User: The target is a DUF2141 domain-containing protein from Gallionellaceae.

Target sequence: MASILILLSQNCFADDSSGNLTIQVRGLLHERGQVIANLFREGDDVMQIEKAYLRTQGNISGNQTRLVFQNLKYGKYAVSVFHDGNGNGNLDHNLLSLPAEPLGFSNGFQLGLFSGLPSFEKLQFVFGPGADTIEITVK

Starting minibinder: QNKKIKKMAKQQNKRMWIAMGFQILEDYKEYMENKGKELTEEELEEIKKSFIEAAESADSVEEFLKMVREILKKQ

In silico complex, binder last:
Amino acid sequence: MASILILLSQNCFADDSSGNLTIQVRGLLHERGQVIANLFREGDDVMQIEKAYLRTQGNISGNQTRLVFQNLKYGKYAVSVFHDGNGNGNLDHNLLSLPAEPLGFSNGFQLGLFSGLPSFEKLQFVFGPGADTIEITVK
Amino acid sequence: QNKKIKKMAKQQNKRMWIAMGFQILEDYKEYMENKGKELTEEELEEIKKSFIEAAESADSVEEFLKMVREILKKQ
């Protein structure tokens, strides 16, 4: 009895340890530029996007987009999403002339006057076989 | 190659700070409306400009957010 249960528990995770994480992005105001998703692991500083574990990007259609991190190990992650409206990524030419670029966070975190900063703990979600899609609304 | 990636990441950090500031501003606008004060479009644009300038000068997100709070206090 106990030996069979131990074997089944071990085999459950060994057979299906990774998959594709889909980020459904909504709330985009226009189709110009691209959407960038930054993926963080536990222990990462989500405010240091240059140190993100993985990054992906995609074009926009119908004021939405879908981004995919392929072959991602199951586990805990945090995601931030950023709409780069001009697509050039160049700070020197655009900061004083750019309107706000929409930003969104996983786990339903909404940044506001009293929310405090984003953190891994506030953004974290579990990625697994039955939980392979998250929705992020940018504002 | 590594220099280009690092430049892009630094630019994206400051763009993220500005986007965060604008989300805070939207929440502040709602907070002030609930207190009976509506910010004009001109006032909002001036605040946005100040947030962009703060992001240019700040060396950390903590410094940036301190500047954001000081700017909102003056409203």
């Amino acid at each position: 009895m106990a030996s069979i249960l131990i074997l089944l528990s071990q085999n459950c995770f060994a057979d299906d340890s990774s998959g594709n994480l889909t980020i459904q992005v909504r709330g985009l105001l226009h189709e110009r530029g691209q959407v960038i998703a930054n993926l963080f692991r536990e222990g990462d500083d989500v405010m240091q996007i240059e140190k993100a574990y993985l990054r992906t990007q995609g074009n926009i259609s119908g004021n939405q987009t879908r981004l995919v991190f392929q072959n991602l190990k199951y586990g805990k992650y945090a995601v931030s999403v950023f709409h780069d409206g001009n697509g050039n990524g160049n700070l020197d030419h655009n900061l004083l002339s750019l309107p706000a670029e929409p930003l969104g966070f996983s786990n339903g975190f909404q940044l506001g006057l009293f929310s405090g900063l984003p953190s891994f703990e506030k953004l974290q979600f579990v990625f697994g076989p039955g939980a392979d899609t998250i929705e992020i609304t940018v504002k | 190659q590594n220099k280009k990636i690092k430049k892009m990441a630094k630019q994206q950090n400051k763009r993220m700070w500005i986007a965060m500031g604008f989300q805070i501003l939207e929440d502040y606008k709602e907070y002030m409306e609930n207190k009976g004060k509506e910010l004009t479009e001109e006032e909002l644009e001036e605040i946005k400009k100040s947030f962009i300038e703060a992001a240019e000068s700040a060396d950390s997100v903590e410094e940036f957010l301190k500047m954001v709070r000081e700017i909102l206090k003056k409203q």

Reply: All structures and binding outcomes here are predictions, with no measurements behind them.

User: Is the Q11M/M16F variant predicted to be a stronger or weaker binder than the starting design?

Reply: Binder Gln11 touches target Asn90 and Leu91, and binder Met16 touches target Ile49 and Leu103. The variant is predicted to be stronger and becomes the working design. Met11 moves to target Leu95, while Phe16 keeps both hydrophobic partners. Its ring may fill that patch better, though either mutation could be responsible.

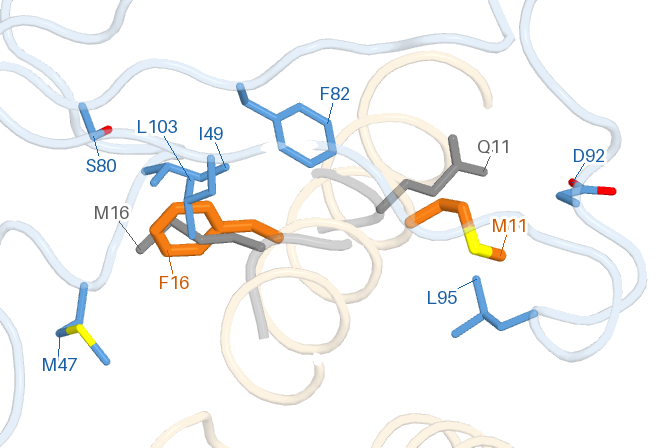
Q11M/M16F, with old side chains gray, new ones orange, and target residues including Ile49, Leu95 and Leu103 blue. In every panel, a dashed line is a polar contact in that particular model; a bond that most other predictions lack is treated as absent in the text.

User: Could N13H/Q23Y cost the binder some of its modelled grip?

Reply: Binder Asn13 hydrogen-bonds to target Glu50, and binder Gln23 to the backbone of target Leu103. Yes, the predicted grip loosens sharply. His13 loses its bond and meets target Ile49. Tyr23 bonds to the backbone of target Leu103 and Lys139, but binder Ile24 leaves target Leu111. The lost bond or crowding by the ring may be responsible.

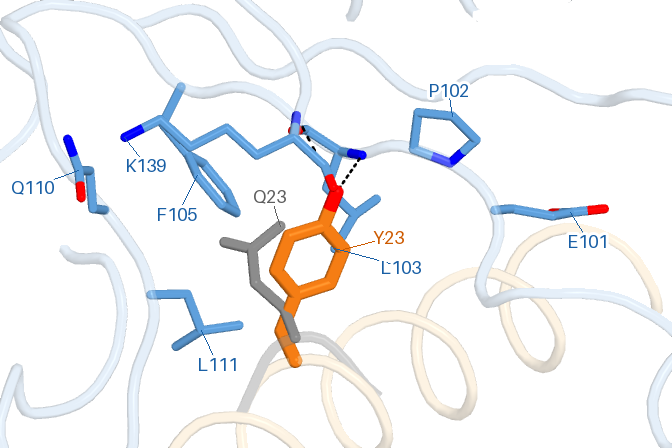
Q23Y beside target Leu103, Leu111 and Lys139.

User: True or false: K7Q/Q12M weakens computed binding.

Reply: Binder Lys7 has no lasting contact, and Gln12 only grazes target Ile36, Ile49, Phe82 and Asp84. False; predicted binding barely shifts, so the working design stays. Gln7 remains free, and Met12 rests against target Ile49, apparently adding little.

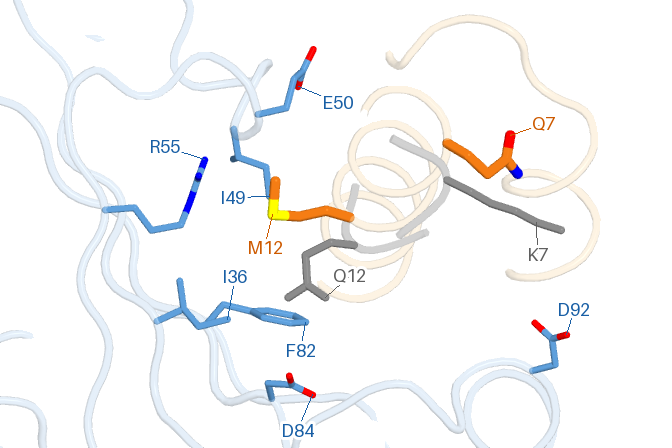
K7Q/Q12M with target Ile49, Arg55 and Phe82.

User: Is F16G/F22Y expected to bind worse?

Reply: Binder Phe16 lies against target Ile49 and Leu103, and binder Phe22 against target Ala100. Yes, it is predicted to bind far worse. Tyr22 keeps its partner, but Gly16 holds nothing and the binder shifts position. Glycine probably leaves a hydrophobic gap and may destabilize the first helix.

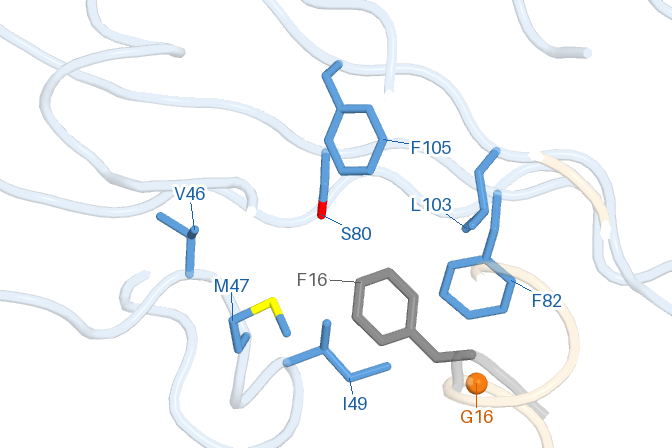
F16G facing target Ile49, Leu103 and Phe105.

User: I only have budget for variants predicted to improve binding. Does Q12E/L65H qualify?

Reply: Binder Gln12 only skims the target, while Leu65, on the binder's third helix, touches target Leu117. It qualifies; predicted binding goes up, and both mutations join the working design. Glu12 contacts target Ile49 and forms a salt bridge with target Arg55, while His65 keeps its partner. The new charge pair is a plausible cause, though neither mutation is tested alone.

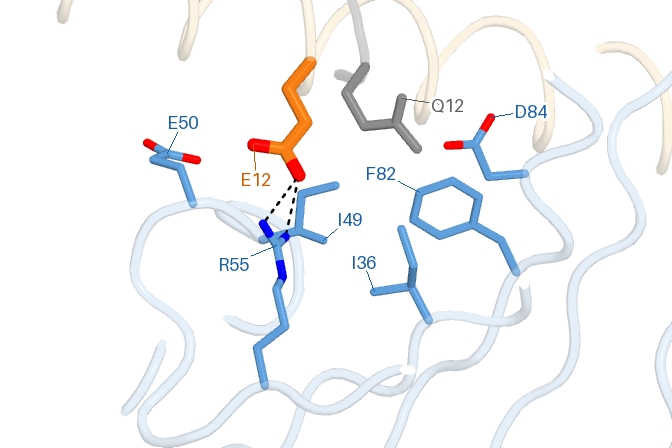
Q12E near target Ile49 and Arg55.

User: Is A19S/L72I expected to be stronger or weaker than the working design?

Reply: Binder Ala19 sits against target Leu103, and binder Leu72 just reaches target Leu113. Neither; it is predicted to be about on par and is not kept. Ser19 adds a hydrogen bond to the backbone of target Glu101, and Ile72 settles against Leu113. The bond may only repay the cost of taking a hydroxyl out of water.

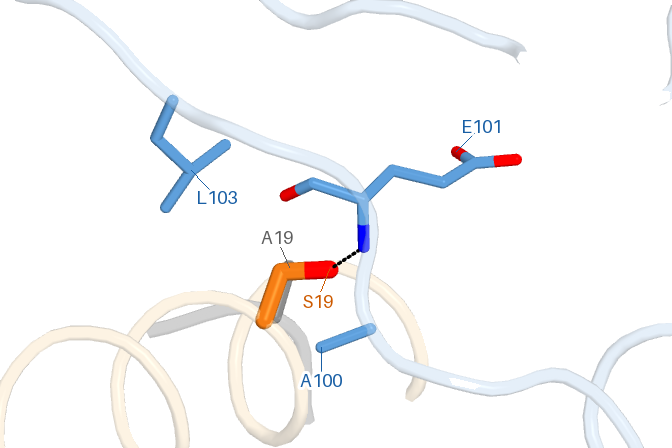
A19S with target Ala100, Glu101 and Leu103.

User: Could M20E/E45Y loosen the binder's predicted hold?

Reply: Binder Met20 nestles among target Met47, Leu103, Leu111 and Pro118, while binder Glu45 has no regular partner. Yes, the modelled hold loosens greatly. Glu20 loses Pro118, and Tyr45 stays off the interface. Burying a negative charge among hydrophobic side chains is the likely penalty.

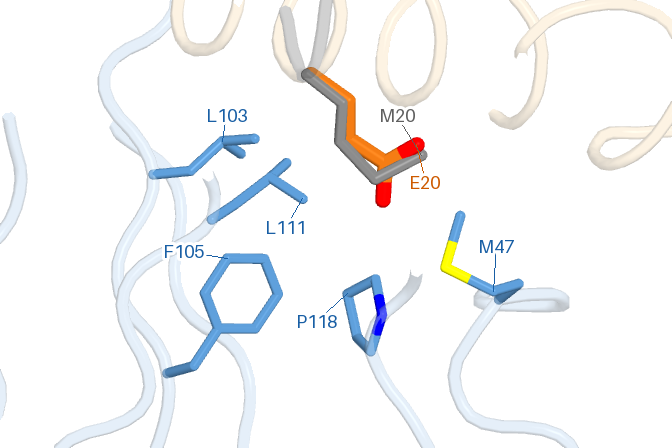
M20E among target Met47, Leu103, Leu111 and Pro118.

User: True or false: I52R/V61A is predicted to make a weaker binder.

Reply: Ile52, on the binder's second helix, touches target Leu95 and Leu96; Val61, on its third, touches target Met47 and Leu117. False; predicted binding hardly moves, and the variant is set aside. Arg52 keeps both partners and bonds to the backbone of target Leu95 and Leu98, while Ala61 loses Leu117. Gain and loss may cancel.

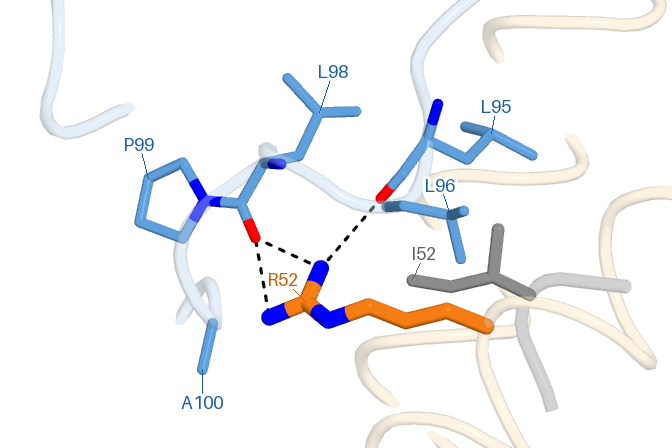
I52R beside target Leu95, Leu96 and Leu98.

User: Is A19V/Y28R expected to bind the target worse?

Reply: Binder Ala19 meets target Leu103, and binder Tyr28 meets target Leu113. Yes, predicted binding is worse. Both contacts survive and Val19 also reaches target Glu101, but binder Phe16 loses a contact with target Phe105. Branched valine may nudge the helix, or arginine may cover the leucine less well.

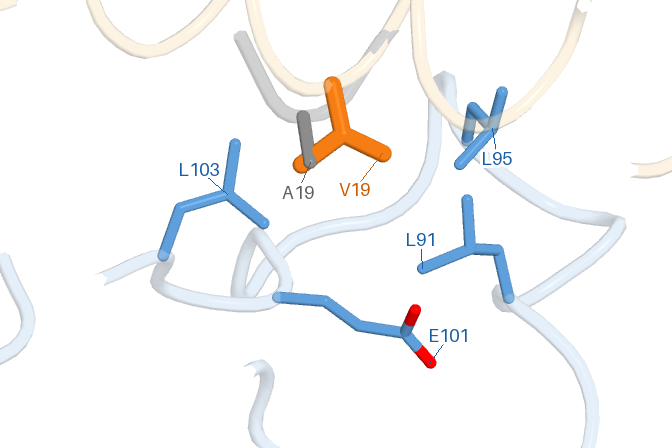
A19V next to target Glu101 and Leu103.

User: Does R15D/F22Q earn a place in a budget reserved for predicted gains in binding?

Reply: Binder Arg15 forms salt bridges with target Asp84 and Glu101, and binder Phe22 touches target Ala100. It doesn't; predicted binding is flat. Gln22 keeps its contact, while Asp15 gives up both bridges. The contacts don't explain why this charge reversal is tolerated.

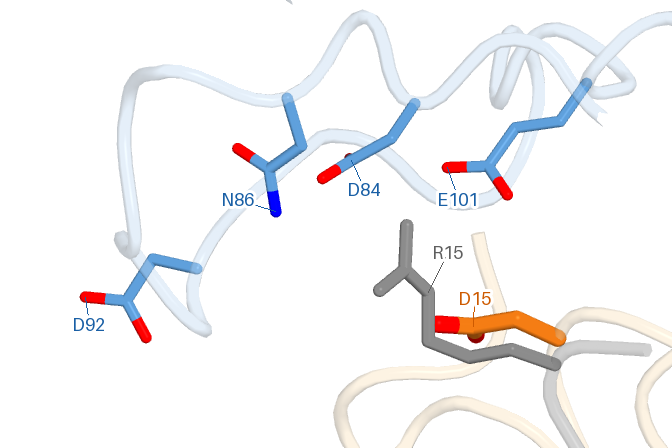
R15D near target Asp84 and Glu101.

User: Is A19V/I24V modelled as a stronger or weaker binder than the working design?

Reply: Binder Ala19 touches target Leu103, and binder Ile24 lies along target Leu111, Gly112 and Leu113. Weaker, by prediction. Val24 keeps its partners and Val19 adds target Glu101, but binder Phe16, Phe22 and Gln23 lose their links to target Phe105, Ala100 and Leu103, respectively. Both Val19 variants fare worse, which implicates that valine without isolating it.

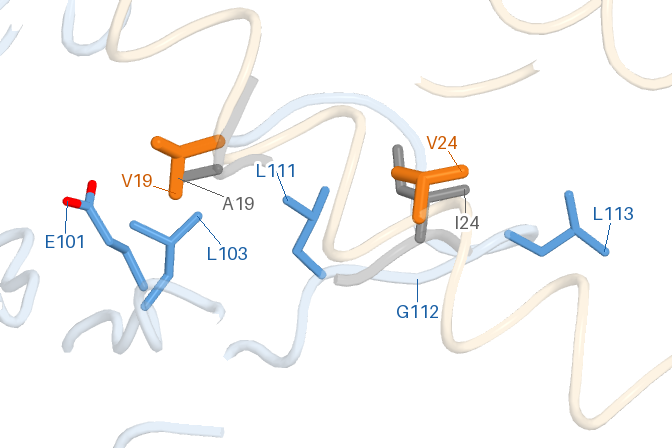
A19V/I24V with target Glu101, Leu103, Leu111 and Leu113.

User: Could D27S/Y31H cost some modelled grip?

Reply: Binder Asp27 touches target Gly112 and bonds to the backbone of target Leu113; binder Tyr31 covers target Leu113 and Phe114. No, the predicted grip stays as before, and so does the working design. Ser27 and His31 preserve those interactions, which suggests that smaller polar residues can serve this loop.

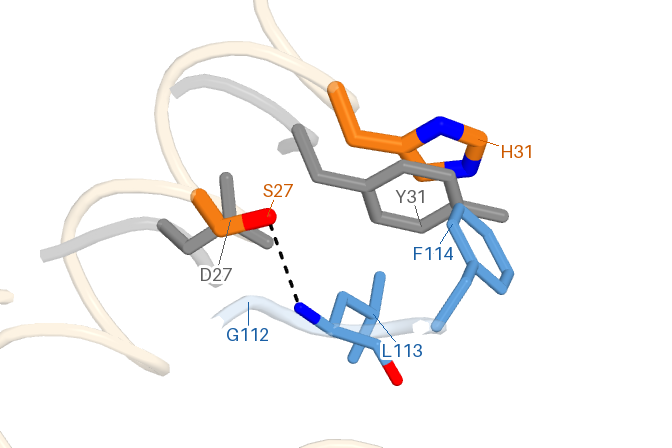
D27S/Y31H along target Gly112, Leu113 and Phe114.

User: True or false: K6T/A9E is predicted to weaken the binder.

Reply: Binder Lys6 makes no persistent contact, and Ala9 touches target Glu50. False; computed binding barely changes, and neither mutation is kept. Thr6 stays free, and Glu9 still meets Glu50. Water may screen the like charges.

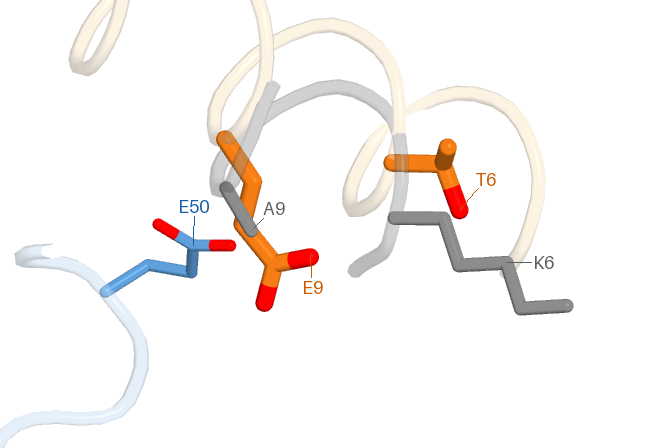
K6T/A9E with target Glu50.

User: Is Q23D/V61I expected to bind worse?

Reply: In the working design, Gln23 bonds to the backbone of target Leu103 and Lys139 and touches target Leu111. Binder Val61 meets target Met47 and Leu117. Yes, predicted binding is far worse. Ile61 keeps its partners, but Asp23 loses both bonds and merely touches Lys139. Aspartate is shorter and lacks glutamine's amide donor, which probably explains the loss.

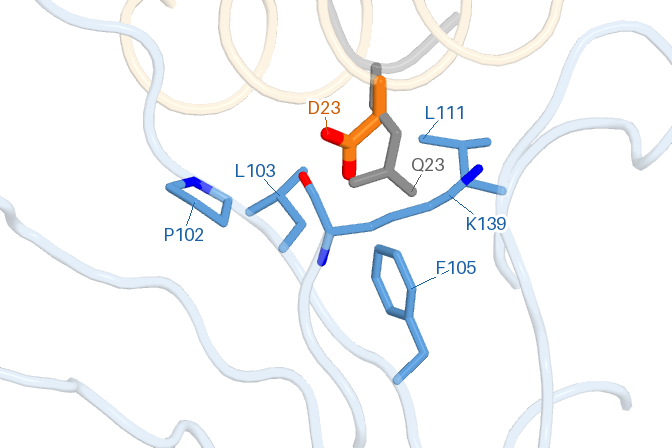
Q23D beside target Leu103, Leu111 and Lys139.

User: If I only pay for variants predicted to improve binding, does R15K/M20Y qualify?

Reply: Binder Arg15 pairs with target Asp84 and Glu101, and binder Met20 fills the hydrophobic patch around target Leu103. It doesn't; predicted binding falls steeply. Lys15 keeps both salt bridges. Tyr20 trades Leu103 for target Leu117, and binder Gln23 loses its bond to Leu103. The rigid ring probably fits poorly where methionine can flex.

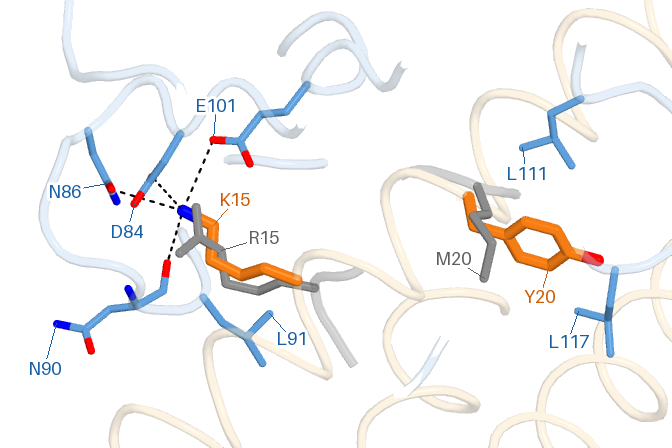
R15K/M20Y with target Asp84, Glu101, Leu111 and Leu117.

User: Is A19N/Y28W expected to bind more strongly or more weakly than the working design?

Reply: Binder Ala19 and Tyr28 rest on target Leu103 and Leu113, respectively. Neither; predicted binding is about level. Trp28 keeps its partner, and Asn19 adds contact with target Ala100 and a bond to the backbone of target Glu101. Binder Arg15 loses its bridge to target Asp84. Since asparagine is tolerated, valine's apparent problem may be shape or lack of polarity more than size.

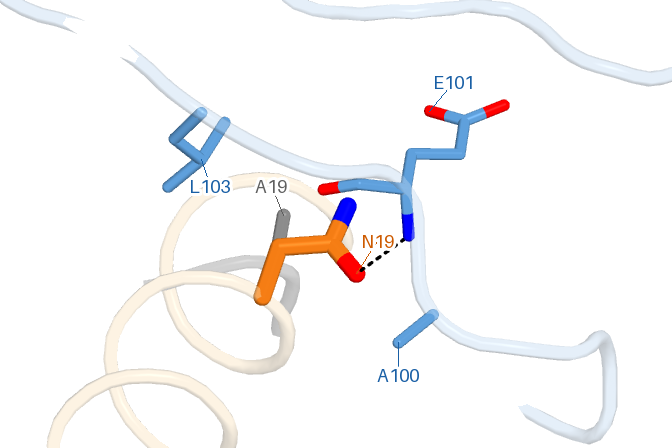
A19N with target Ala100, Glu101 and Leu103.

User: Which design comes out best overall?

Reply: The working design carrying Q11M/Q12E/M16F/L65H, which is predicted to bind far better than the start, with a confidently modelled interface.

Final sequence: QNKKIKKMAKMENKRFWIAMGFQILEDYKEYMENKGKELTEEELEEIKKSFIEAAESADSVEEFHKMVREILKKQ

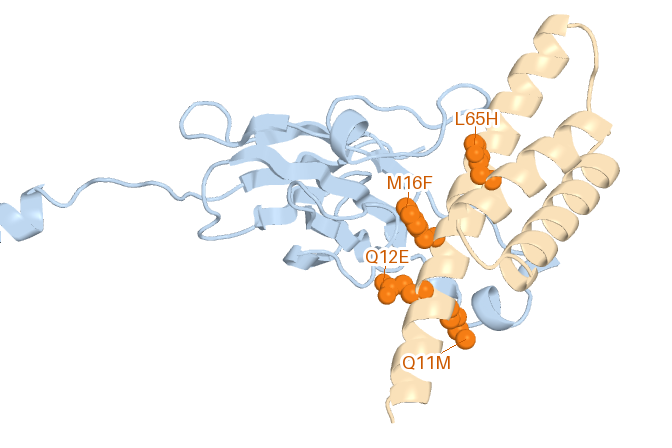
The final complex, with the target pale blue, the binder pale orange and the side chains of Q11M/Q12E/M16F/L65H as orange spheres.

User: What does this target want from a binder?

Reply: The predictions favor a first helix that combines hydrophobic packing with backbone hydrogen bonds, though paired mutations make each residue's role an inference. At its center, they favor aromatic Phe16 and flexible Met20 against the target patch around Met47 and Leu103, with the amide of binder Gln23 reaching the target backbone. Nearby, they favor acidic Glu12 opposite target Arg55, and possibly binder Asn13 bonding to target Glu50.

Binder position 19 accepts alanine, serine or asparagine, and positions 15, 22, 27, 31 and 52 tolerate some change. The predictions argue against glycine at 16, glutamate or tyrosine at 20, aspartate or tyrosine at 23, and valine at 19.